# Minibinder designs against an Acinetobacter Rap1a immunity protein domain-containing protein

Target sequence: MKIKKIVLCLILIYMNTSSYSEPTIVEPESYCEIVKKIAYNAQSYRQNGAKYEVTIKKLQAAPEKLSASKRENNELVFRIVQYAYYIFPEYTNDELKNNAIEKYAIRSYSECLKKYG

Starting binder: SLKKALKSIKKKLSDKMPLEVPMILYDLLQEPTAEEAKENLRQLRELYESGKISEEVFEAVAKLIEEYIEEEES

Here is the predicted structure of the unmutated complex.
Amino acid sequence: MKIKKIVLCLILIYMNTSSYSEPTIVEPESYCEIVKKIAYNAQSYRQNGAKYEVTIKKLQAAPEKLSASKRENNELVFRIVQYAYYIFPEYTNDELKNNAIEKYAIRSYSECLKKYG
Amino acid sequence: SLKKALKSIKKKLSDKMPLEVPMILYDLLQEPTAEEAKENLRQLRELYESGKISEEVFEAVAKLIEEYIEEEES
């Protein structure tokens, strides 16, 4: 993965993050379990060669929702998929793929709890 | 065949990026403490010194971590 792409991704994510209002989360563990599942599926699609745009469509249409607002849910899902594709390389070794899928999901859960828990 | 050749090239490129690098990048985006970021910088330097990442990757990621640490300690 080229270093310019990594830097651009981080800059874009940083700028977008600073302009968002954070949601109020009533049940952080339940919310973060949904985040974990979406992250798992996003990285699974990524490591198994799915096109970025296809993964976005599938997960935005999936029954797992982070918000009752369709627009807000689509933005949150989009960010999870964005991280999955731009930060992580696509591994070719199955053990590395499975490790990437699991670790992205677990870390996304832990960071979600740290932020909202 | 061509598909096999392309698959082999992708394997070589992706498997040269140890998972620790994307995990460090992910952690940086989750606003770690300065101490956590310093540990990630040490880990990154070890990856570079052992030849597991390129100088280009090391310099770019290290710069991001160092700027973050300076901001957190100011």

All structures and binding outcomes here are computed predictions, not laboratory measurements.

## Design 1

Q: Does K10→R give the binder better affinity than the starting design has?

A: No, predicted affinity is poorer. In helix 1, K10 forms a salt bridge with target E90. Arginine keeps the charge but yields no reliable pose, so the cause is unclear. The start remains the working design.

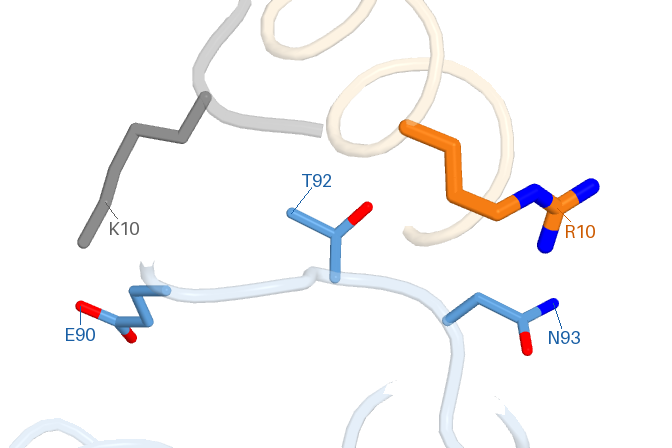
K10→R near target E90, T92 and N93, with the old side chain gray, the new one orange and target residues blue. Each close-up shows one of several predicted models, with close polar atoms joined by dashes; some don't hold up in repeat predictions, and the text doesn't count them.

## Design 2

Q: Does the K3→F variant retain, exceed or fall short of the working design's binding?

A: It is predicted to exceed it, and the change is kept. K3, in helix 1, has no lasting target contact, whereas phenylalanine rests against target Y86. The pose shifts and binder K10 also meets that tyrosine, so covering its ring plausibly explains the gain.

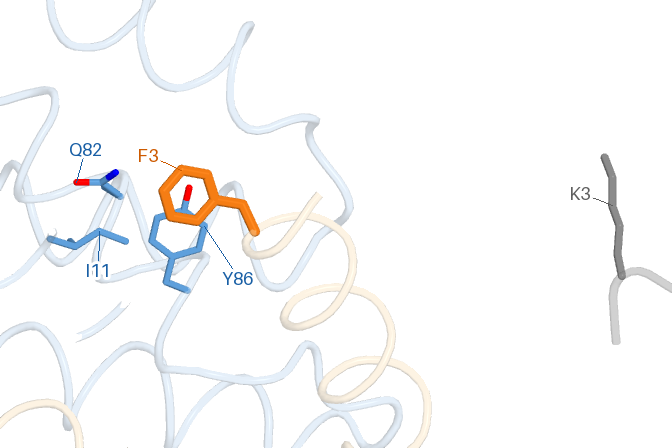
K3→F with target I11, Q82 and Y86.

## Design 3

Q: How would binding shift if the binder took on M23→E + L25→A + Y26→F?

A: It is predicted to weaken sharply, with no dependable pose. In helix 2, M23 touches target F88, K103 and R107; binder L25 meets target I87; and binder Y26 lies among aromatic rings, hydrogen-bonding to target S108. Lost hydrophobic packing may be responsible, but no single change can be blamed.

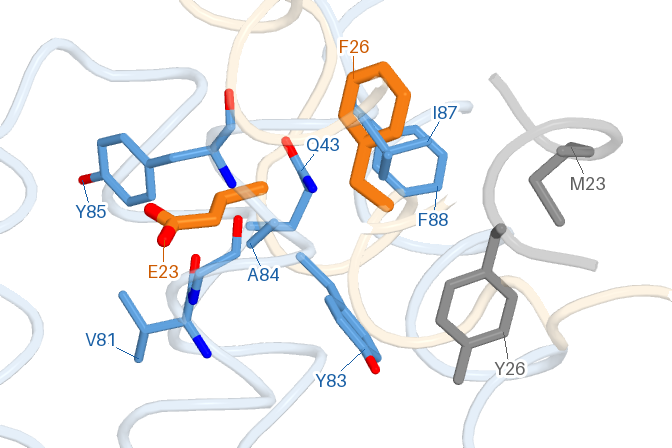
Y26→F and M23→E with target Y83, I87 and F88.

## Design 4

Q: Is L2→W + S14→Y + M23→N expected to increase affinity?

A: No, a large decrease is expected. Beforehand, L2 in helix 1 touches target V7, binder loop residue S14 grazes target P89 to Y91, and binder M23 covers target F88. Added bulk or the polar asparagine could disrupt the fit, but no credible pose emerges to tell.

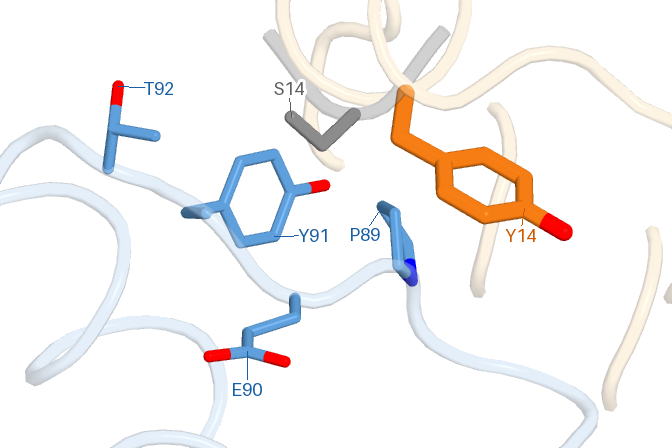
S14→Y beside target P89 to T92.

## Design 5

Q: With F3 in the binder, does K10→R give better affinity than the working design has?

A: Yes, modelled affinity is better, and R10 is kept. Lysine hydrogen-bonds to the backbone of target Y86. Arginine's broader tip bonds to the backbones of both Y85 and Y86, and the side chain lies along target Y86 to F88. This apparently outweighs the nearby positive charge of target R46. The pose adopted with F3 may explain the contrast with design 1.

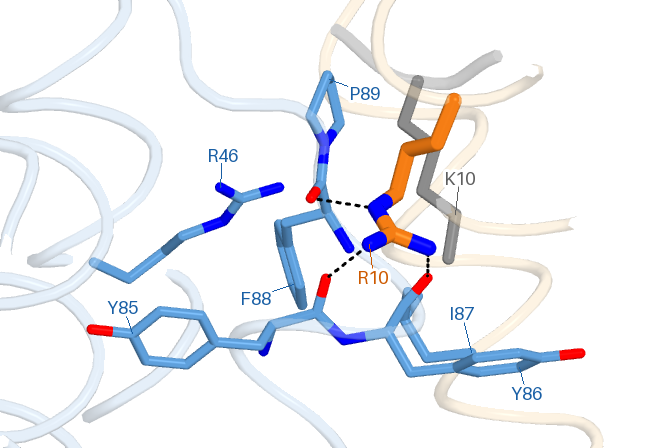
K10→R with target R46 and Y85 to P89.

## Design 6

Q: Does Y26→M retain, exceed or fall short of the working design's binding?

A: It falls far short in the prediction, with no settled pose. Binder Y26 nestles against target Y83, I87, Y104 and R107 and hydrogen-bonds to S108. Flexible methionine probably cannot replace a broad, flat ring there.

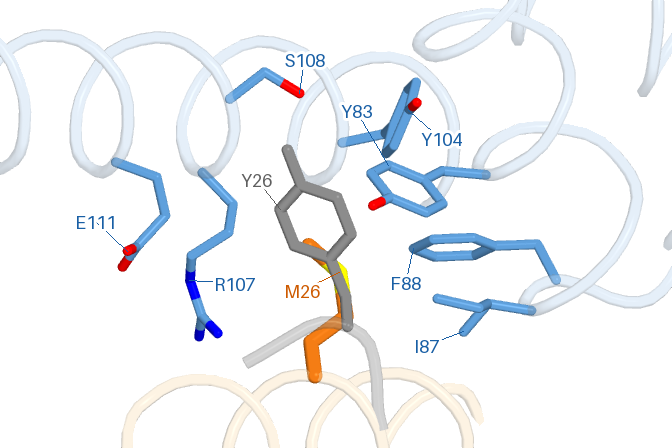
Y26→M among target Y83, Y104, R107 and S108.

## Design 7

Q: How would binding shift with D15→E?

A: It is predicted to weaken. From its loop, D15 hydrogen-bonds to target T92 and the backbone of N93, and touches Y91 and L96. Glutamate only brushes target Y91, suggesting that its extra carbon fits poorly despite the unchanged charge.

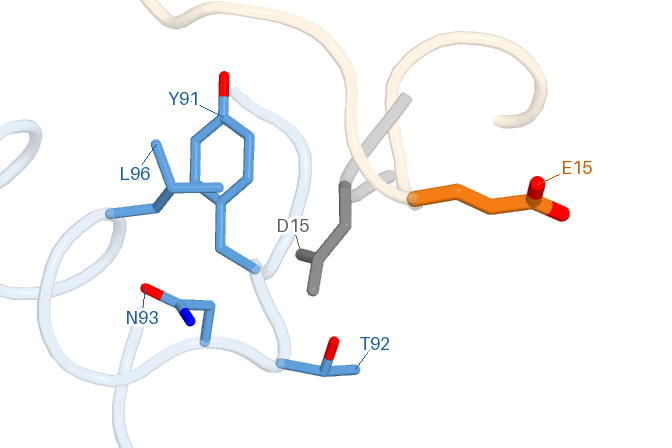
D15→E with target Y91, T92, N93 and L96.

## Design 8

Q: Is L2→S expected to increase affinity?

A: No, a decrease is expected. Neither the working design's leucine nor the serine holds a steady target contact at this end of helix 1, so contacts do not explain the loss.

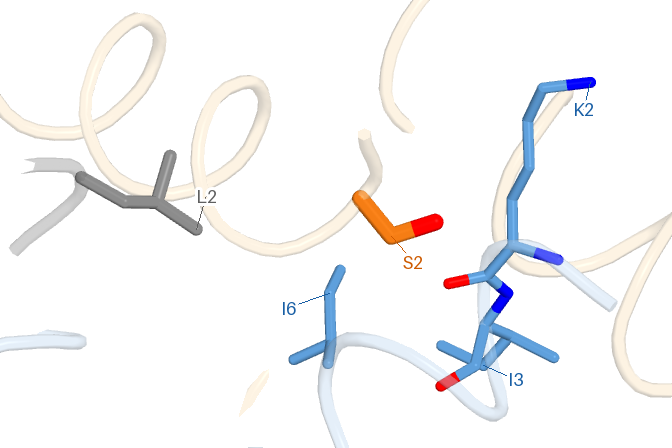
L2→S near target K2, I3 and I6.

## Design 9

Q: Does K63→D give better affinity than the working design has?

A: No, computed affinity is about equal, and K63 stays. Neither side chain engages the target from helix 4. The pose shifts and binder D15 loses its hydrogen bonds to the backbones of target T92 and N93, suggesting that those bonds are dispensable.

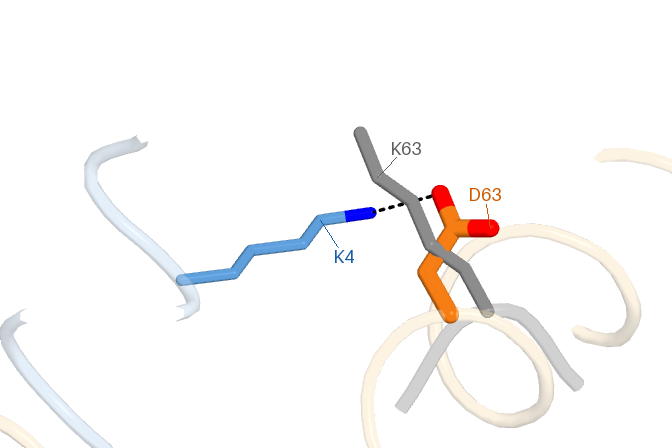
K63→D with target K4.

## Design 10

Q: Does K7→V + Y26→F + E71→G retain, exceed or fall short of the working design's binding?

A: It is predicted to exceed it by far, and all three changes are kept. V7 gives helix 1 a new hydrophobic contact with target Y86. Binder F26 cannot hydrogen-bond to target S108 but sits against Y83, F88, Y104 and R107. In helix 4, G71 gives up a contact with target K2. Better nonpolar packing may be the reason, though no change can be credited alone.

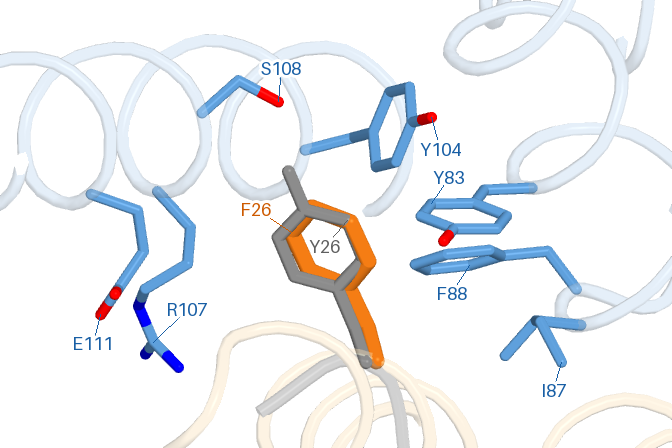
Y26→F among target Y83, F88, Y104, R107 and S108.

## Design 11

Q: How would binding shift if the binder took on F26→V?

A: It is expected to weaken greatly. Valine reaches only target I87 and F88, losing Y83, Y104 and R107. Together with the methionine result, this suggests that the position needs an aromatic ring, beyond mere hydrophobicity.

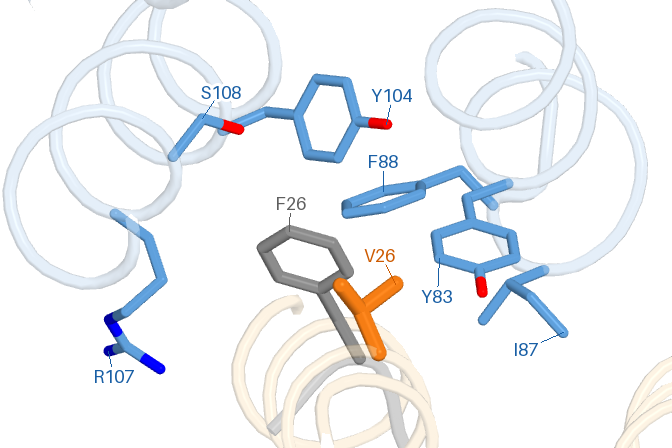
F26→V with target Y83, I87, F88, Y104 and R107.

## Design 12

Q: Is F3→N + M23→Q + D27→Y expected to increase affinity?

A: No, a steep decrease is expected, and the pose becomes uncertain. Polar amides replace F3, which lies against target Q82, Y83 and Y86, and binder M23, which covers target F88. Tyrosine cannot keep the salt bridge from D27 in helix 2 to target R107. Any of these could contribute.

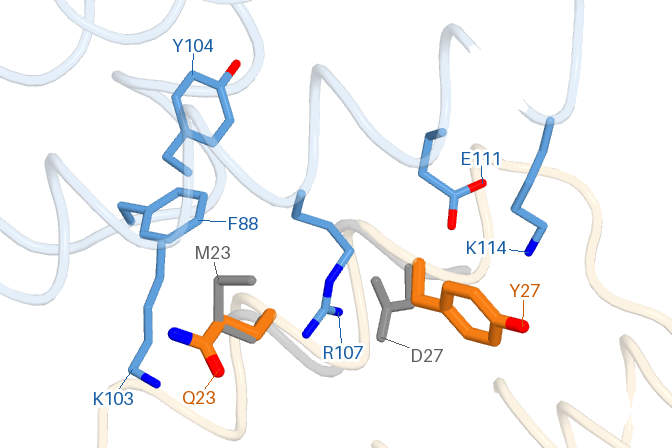
M23→Q and D27→Y with target F88, K103, R107 and E111.

## Design 13

Q: Does L19→Y give better affinity than the working design has?

A: No, predicted affinity is much poorer. L19, early in helix 2, fits among target F88, Y91, N99, A100 and K103. Tyrosine keeps only N99 and K103, and binder L25 and F26 each lose some packing. The ring is probably too bulky here.

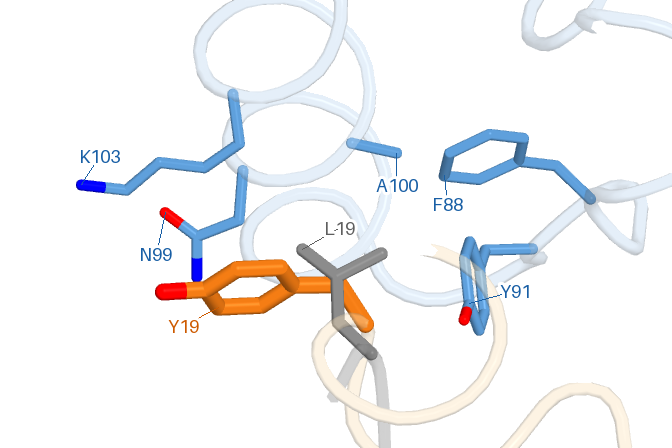
L19→Y among target F88, Y91, N99, A100 and K103.

## Design 14

Q: Does F3→K retain, exceed or fall short of the working design's binding?

A: Modelled binding falls short. Lysine lets go of target Q82, Y83 and Y86, the pose shifts, and binder R10 and L25 lose target I87. Binder D15 regains hydrogen bonds to the target backbone, apparently without making up for the lost packing.

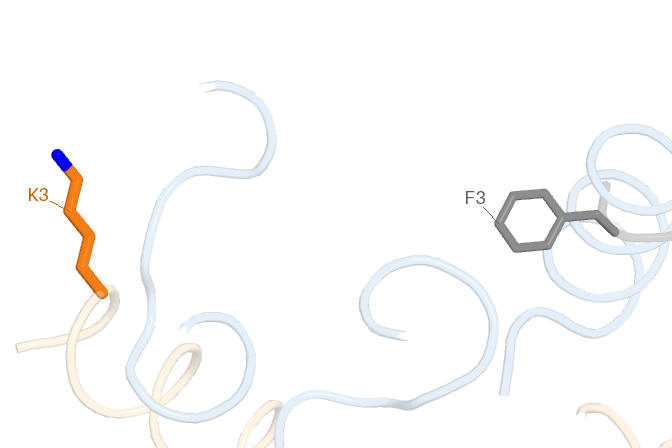
F3→K, with no target residue close enough to be drawn.

## Design 15

Q: How would binding shift with Q30→Y?

A: It is predicted to weaken greatly. Tyrosine keeps this helix 2 position's contact with target E111 and adds Y83, while binder L25 loses target I87. The ring may displace the helix, though the contacts hardly explain so large a loss.

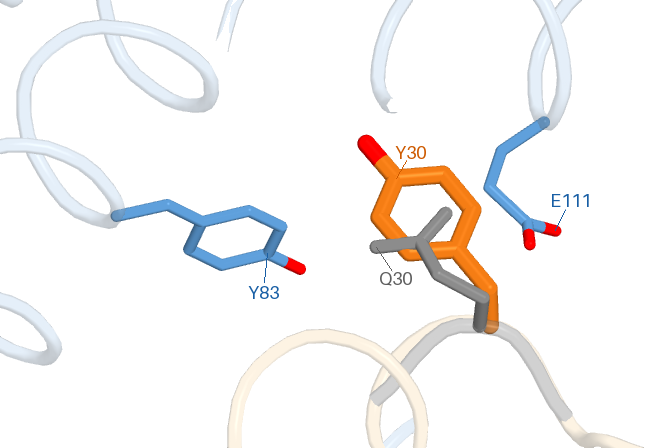
Q30→Y with target Y83 and E111.

## Design 16

Q: Is M23→W + F26→V + Q30→K expected to increase affinity?

A: No, a large decrease is expected, without a trustworthy pose. Tryptophan adds bulk where methionine meets target F88, valine removes the ring beside target Y104, and lysine replaces the glutamine touching target E111. F26→V alone is very costly in design 11 and may suffice here.

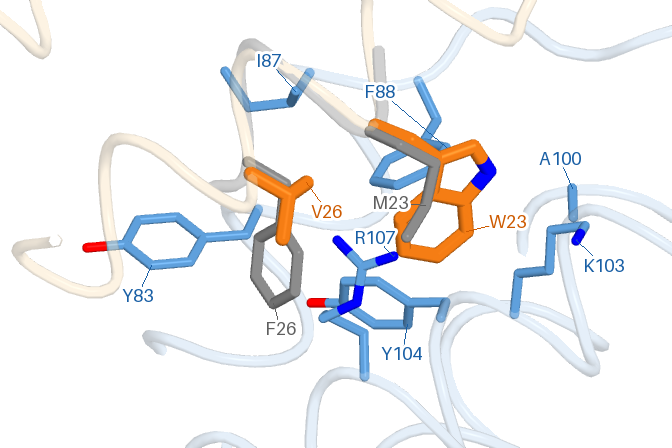
F26→V and M23→W with target Y83, F88, K103, Y104 and R107.

## What the predictions favor

Design 10 is the best overall, with far stronger predicted binding than the start. It carries K3→F + K7→V + K10→R + Y26→F + E71→G.

Final binder: SLFKALVSIRKKLSDKMPLEVPMILFDLLQEPTAEEAKENLRQLRELYESGKISEEVFEAVAKLIEEYIEGEES

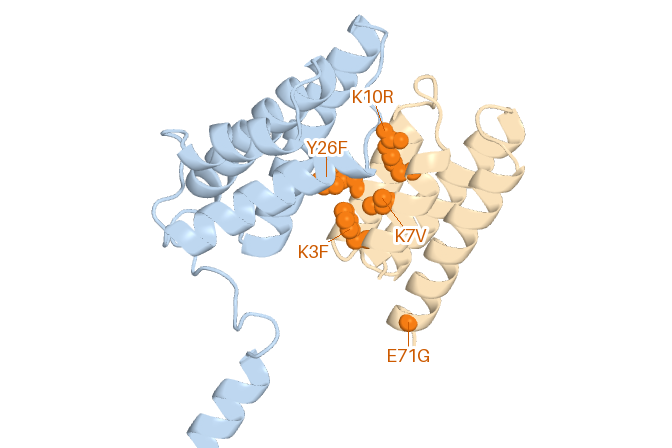
The final complex, with the target pale blue, the binder pale orange and side chains differing from the start as orange spheres.

The predictions favor covering the target's aromatic, hydrophobic surface with two helices. On binder helix 1, they prefer phenylalanine at 3 and, alongside it, arginine at 10, which bonds to the target backbone. Both join V7 around target Y86.

On binder helix 2, they favor leucine at 19 and an aromatic ring at 26, where the hydroxyl appears optional. Binder P22, M23, L25 and L29 extend the nonpolar face around target I87 and F88, while binder D27 and E36 form salt bridges with target R107 and K114, respectively. None of these supporting residues is tested alone.

In the binder, the predictions argue against lysine at 3, nonaromatic residues at 26, tyrosine at 19 or 30, glutamate at 15 and serine at 2. Methionine is the safer choice at 23, since every combination replacing it fares far worse.